User: The target is the sulfur carrier protein ThiS from Actinomycetota.

Target sequence: MEVRINGDWRTFPDGTTVAGLLEALGTAPRGIAVALDGEVVRRGDWAEVVVPAGARLEILTAVQGG

Starting nanobody, numbered sequentially along the chain: QVQLQESGGGLVQAGGSLRLSCAASGSTDNIIEEGWYRQAPGKQRELVAVIVLIWTKYADSVKGRFTISRDNAKNTVYLQMDSLRPEDTAVYYCNALDDGIPDKEYWGQGTQVTVSS

The two are predicted to dock like this:
């Protein structure tokens, strides 16, 4: 399936979760927030939320202390 | 360690409004997710609203009626509840996730909201 991540299209296996996607990207799980189609995906839900084809995923670093 | 203190619950008539507050104290620098959950008698606890950075998410049952917001200077998260209905009756818990090593989730003690018809 194809998903748009921070404006760039990427291809992942069907059924890839948010957690699986972050792992494949090599993104450290600390200090980040994830939104799917404009709605936040809670950290506790990353392993259960399957990213649908054509979704818009946004990954931001939490800006705290600096 | 983080302490969460809810306030603002009470009894209100249907159609009314309440504002819940959740003040966080202690080592709050690594808090990254904050939210409100509720649990009615005999039901599972459900997410009401969550705020992370600039993004929010609401339960479908409260969209358009409830608003989550944050005052960073006071380390306080609010839940503005408008157009209250009897089915909103529940204990409301605030929740915070600390992005430390390991991650740690904190809960308040809960505040009762009762909406009479």
């Amino acid at each position: 399936m194809e998903v748009r991540i921070n404006g760039d299209w990427r291809t992942f296996p069907d059924g890839t979760t948010v957690a699986g996607l972050l792992e494949a990207l090599g993104t450290a799980p600390r200090g980040i927030a994830v939104a799917l189609d404009g709605e936040v995906v809670r950290r506790g839900d990353w392993a259960e939320v399957v990213v649908p084809a054509g979704a818009r995923l946004e990954i931001l670093t939490a800006v705290q202390g600096g | 360690q983080v302490q969460l203190q809810e306030s603002g619950g009470g009894l209100v008539q249907a159609g009314g409004s309440l504002r819940l507050s959740c003040a966080a104290s202690g080592s709050t620098d690594n808090i990254i997710e904050e939210g409100w959950y509720r649990q009615a008698p005999g039901k599972q606890r459900e997410l009401v609203a969550v705020i992370v950075l600039i993004w929010t998410k609401y339960a479908d049952s409260v969209k358009g009626r409830f608003t989550i917001s944050r005052d960073n200077a006071k380390n306080t998260v609010y839940l503005q509840m408008d157009s209250l209905r009897p089915e909103d009756t529940a204990v409301y818990y605030c929740n915070a996730l600390d992005d430390g090593i390991p991650d740690k989730e904190y809960w308040g003690q809960g505040t009762q909201v009762t909406v009479s018809s």

Reply: Every structure and effect discussed here is a prediction, and none comes from a binding measurement.

User: For the first round, is the K57N+E105Q binder expected to keep, gain or lose binding?

Reply: It is likely to lose binding. K57 in CDR2 lies against target E39, while E105 in CDR3 has no consistent partner. The variant has no reliable pose. Losing a positive charge beside E39 may matter, but the two substitutions cannot be separated.

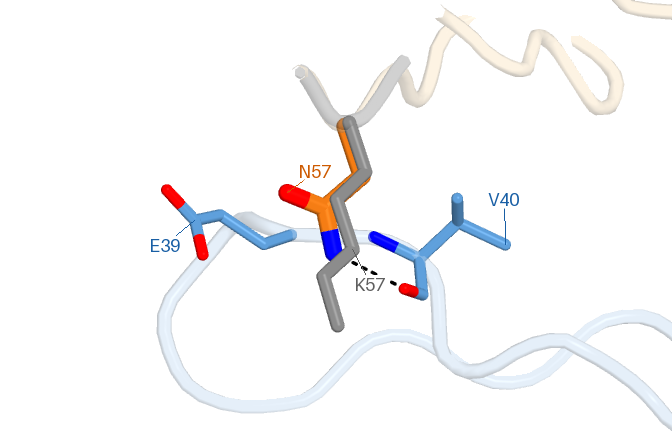
K57N near target E39 and V40, with the old side chain gray, the new one orange and target residues blue. Throughout, dashed lines are the polar contacts of just the one model drawn; the text counts only contacts that most of the models share.

User: Does the nanobody bind better with I101E?

Reply: No, about the same, by prediction. I101 in CDR3 rests on target R30. Glutamate only grazes that arginine and forms no salt bridge, while binder I32 picks up contact with target R43. The starting design remains the running best.

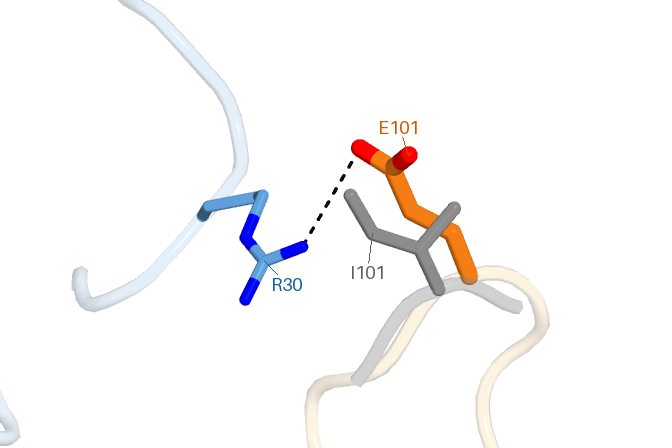
I101E beside target R30.

User: What happens to binding with V50E?

Reply: Predicted binding gets weaker. V50 in CDR2 sits against target R42. An acid might seem a natural partner, but the variant finds no dependable pose, suggesting that this spot needs a compact nonpolar side chain.

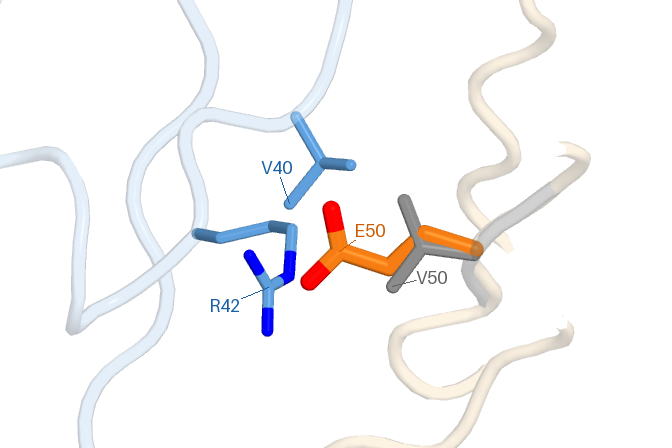
V50E laid onto the earlier design's pose, with target V40 and R42.

User: Is D99E harmful or helpful to the complex?

Reply: Helpful in the model, and it joins the running best. D99 in CDR3 touches target R30, hydrogen-bonds to the G31 backbone and forms a salt bridge with R43. Glutamate keeps all this and adds a salt bridge to R30, probably thanks to its longer reach. Binder I32 also gains contact with R43.

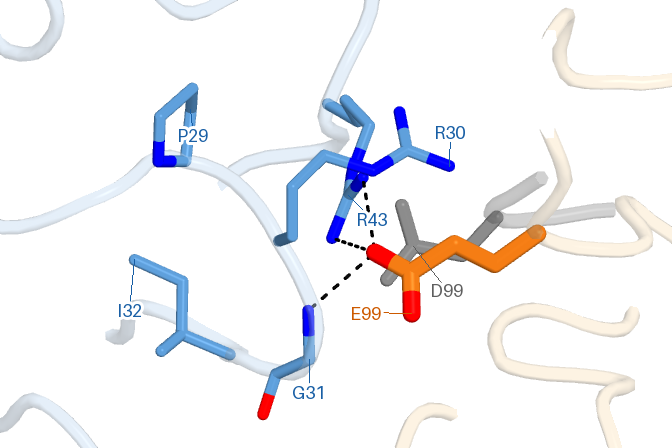
D99E among target P29, R30, G31, I32 and R43.

User: Could I101P give a tighter hold on the target?

Reply: No, the predicted hold stays similar, so I101 stays. Isoleucine now only brushes target R30, and proline does likewise. As with glutamate, little seems to depend on this side chain.

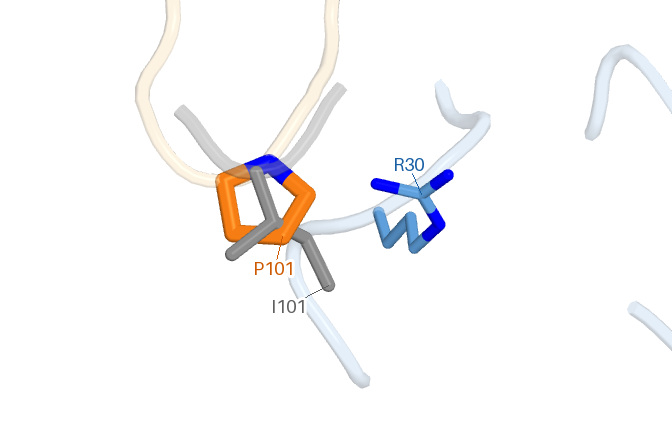
I101P beside target R30.

User: Does V52A improve affinity?

Reply: No, predicted affinity drops sharply. V52 in CDR2 nestles against target V40, and with alanine no trustworthy pose emerges. Removing valine's branches probably leaves a gap in the hydrophobic packing.

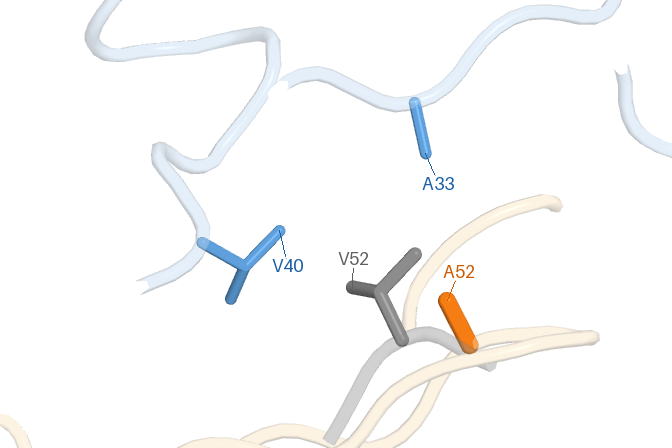
V52A with target A33 and V40.

User: Should the Y58F variant keep, gain or lose binding?

Reply: It is likely to keep it. Y58 in CDR2 just skims target E39, and phenylalanine makes no lasting contact. The hydroxyl appears dispensable, but the running best is unchanged.

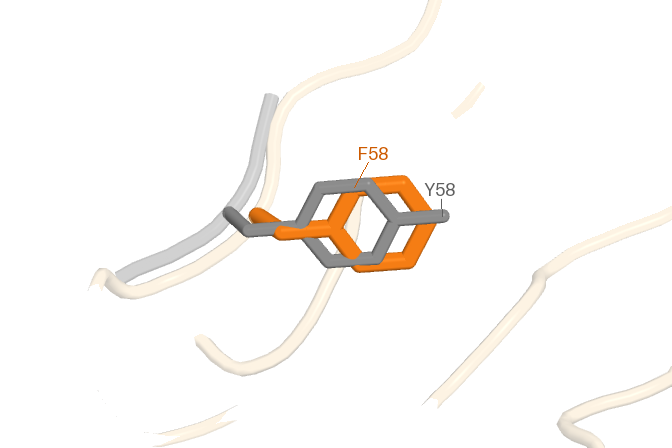
Y58F, with no target residue close enough to be drawn.

User: Does the nanobody bind better with W55L?

Reply: Yes, better in the prediction, and it is carried forward. W55 in CDR2 spreads over target A33, V34, A35, V40, E58 and L60. Leucine gives up V34 and E58 but keeps the rest. Binder L53 gains contact with A33, binder I54 with L60, and binder I32 trades R43 for G31. The smaller side chain may let its neighbors settle onto this nonpolar patch.

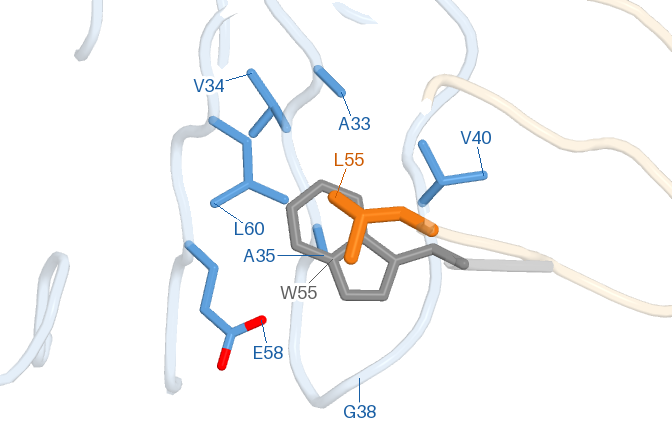
W55L with target A33, A35, V40, E58, L60 and nearby residues.

User: What happens if we go with I54E?

Reply: Predicted binding is roughly unchanged, and I54 stays. This CDR2 residue leans on target L60, which glutamate hardly reaches. Tolerance of a charge suggests that the position is peripheral.

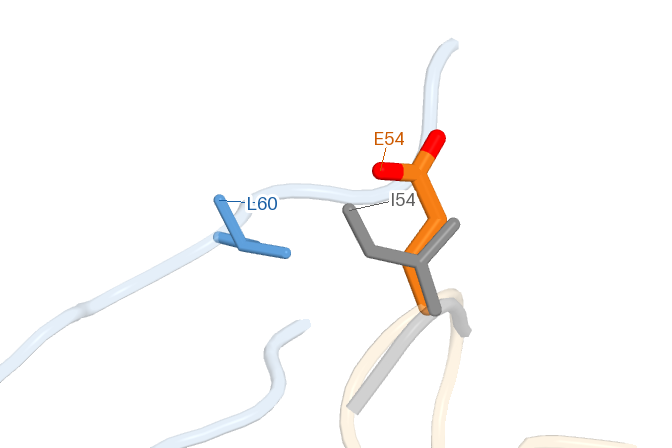
I54E beside target L60.

User: Is V50W harmful or helpful?

Reply: It is predicted to be very harmful. Valine's contact with target R42 gives way to a complex that cannot be placed with confidence. Tryptophan can stack on arginine, but here it probably lacks room. Together with V50E, this points to a small nonpolar slot.

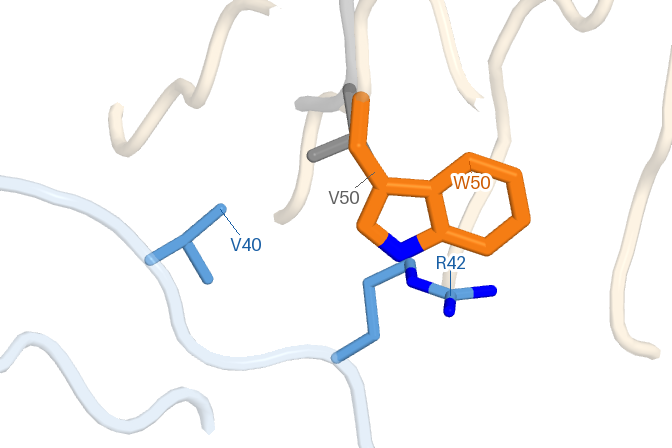
V50W with target V40 and R42.

User: Could I32N in the binder tighten its hold?

Reply: Yes, a tighter hold is predicted, making this the running best. In CDR1, isoleucine lies against target G31. Asparagine keeps that contact and hydrogen-bonds to the backbone of target I32, something a hydrocarbon side chain cannot do, which plausibly explains the gain. Binder D103 also settles against R43, while E99 loses its packing against R30.

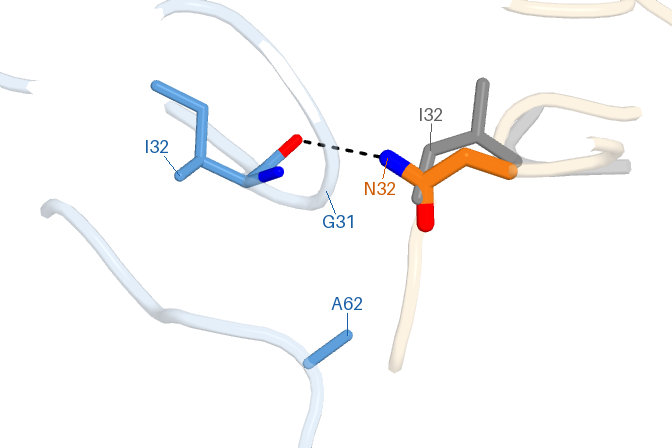
Binder I32N with target G31, I32 and A62.

User: Does Y58D improve affinity?

Reply: No, computed affinity falls steeply. Tyrosine's faint contact with target E39 disappears, but it did so with phenylalanine too, so that does not explain the drop. Binder N32 also loses contact with G31, and binder L53 with T61. Perhaps the aromatic ring supports CDR2, or an acid is unwelcome near E39.

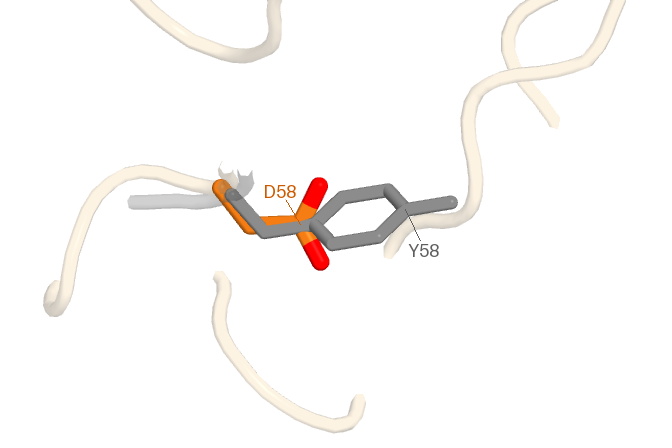
Y58D, with no target residue near enough to be shown.

User: Is the E99D variant expected to keep, gain or lose binding?

Reply: It is likely to lose a great deal, so E99 stays. Aspartate retains the hydrogen bonds to target R30 and G31 and touches R30 and R43, but the salt bridge with R43 is gone. It did make that bridge in the starting design, so its shorter reach seems to cost more in the present arrangement. Both comparisons favor glutamate.

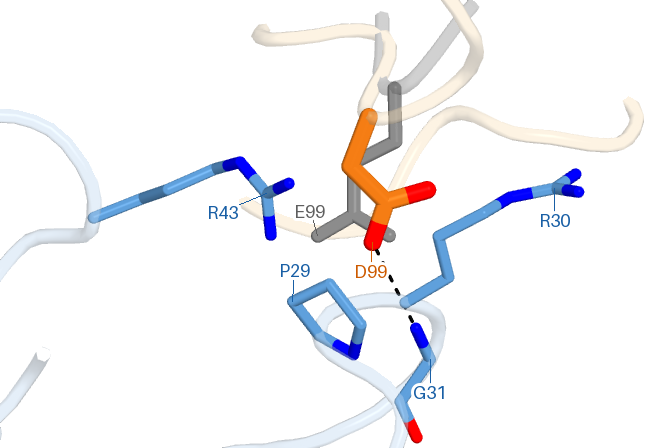
E99D among target P29, R30, G31 and R43.

User: Does the nanobody bind better with I54G+I101P?

Reply: Yes, better by prediction, and both enter the running best. I54 touched target L60 and I101 grazed R30, whereas neither replacement makes a stable contact. Binder L53 gains target I32 and E99 returns to packing on R30, while L55 leaves A33 and A35. Glycine and proline may reshape their loops. I101P alone was neutral in an earlier design, but I54G is untested alone, so the gain belongs to the pair.

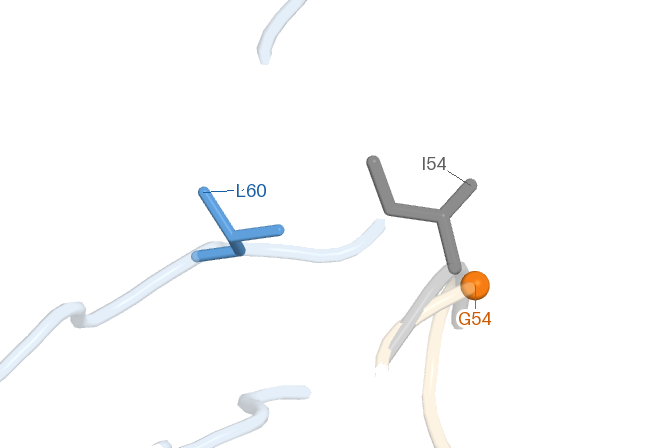
I54G beside target L60.

User: What happens to binding with L53G?

Reply: Modelled binding gets weaker. L53 in CDR2 fits among target I32, A33, L60, T61 and A62. Glycine keeps just a trace of contact with A62, and binder N32 loses G31. The leucine appears to anchor this patch.

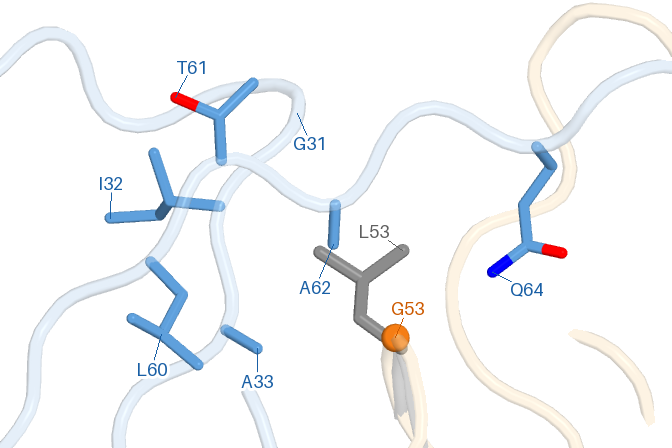
L53G with target I32, A33, L60, T61, A62 and nearby residues.

User: Is L53F harmful or helpful?

Reply: Harmful, in the model. Phenylalanine keeps target I32, A33 and A62 and reaches G31, but lets go of L60 and T61. Binder N32 loses both its G31 contact and its hydrogen bond to target I32, perhaps crowded out by the ring. Leucine seems to fit better than either a smaller or a larger residue.

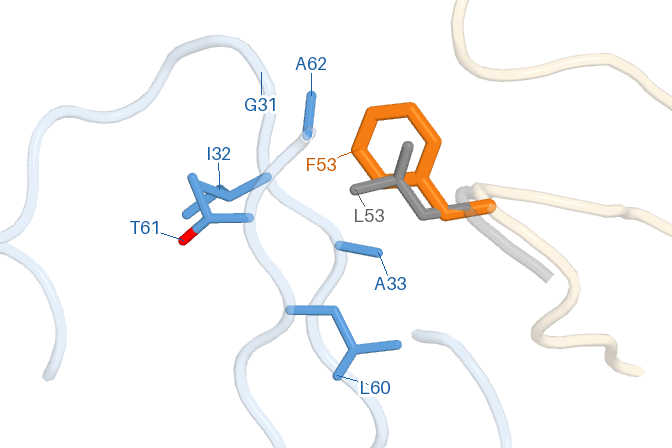
L53F with target G31, I32, A33, L60, T61 and A62.

User: Which design comes out best overall?

Reply: The one carrying I32N+I54G+W55L+D99E+I101P. It is predicted to bind far better than the start, with a confidently modelled interface.

Its sequence: QVQLQESGGGLVQAGGSLRLSCAASGSTDNINEEGWYRQAPGKQRELVAVIVLGLTKYADSVKGRFTISRDNAKNTVYLQMDSLRPEDTAVYYCNALDEGPPDKEYWGQGTQVTVSS

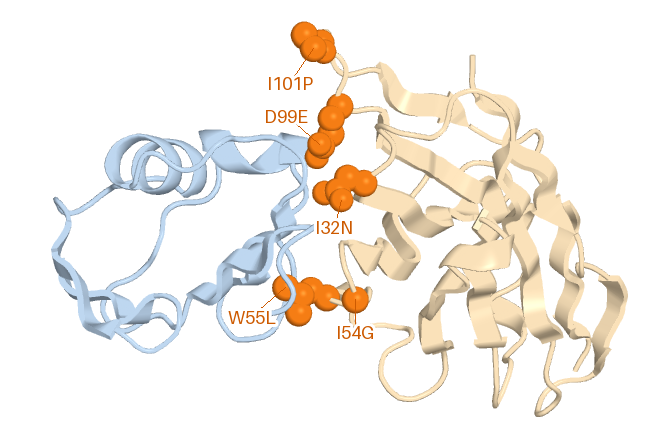
The final complex, with the target pale blue, the binder pale orange and side chains that differ from the start as orange spheres.

User: What does this target want from a binder?

Reply: The predictions favor acids around its arginines and well-sized aliphatic residues on its strands. Binder E99 forms a salt bridge with target R43 and hydrogen-bonds to the G31 backbone, doing better than aspartate. In the final model, binder D103 also pairs with R43, E33 and E105 pair with R42, and K57 and K63 meet target E39, though none of these was varied alone.

For packing, they favor binder V50 against target R42, V52 against A33 and V40, L53 against the patch around A33 and L60, and leucine over tryptophan at 55. Asparagine at binder position 32 supplies a hydrogen bond to the target backbone. Binder positions 54 and 101 are tolerant, with glycine and proline favored together.

The predictions argue against an acid or a bulky ring at binder position 50, shrinking V52, glycine or phenylalanine at 53, shortening E99, and trading the aromatic ring at 58 for aspartate.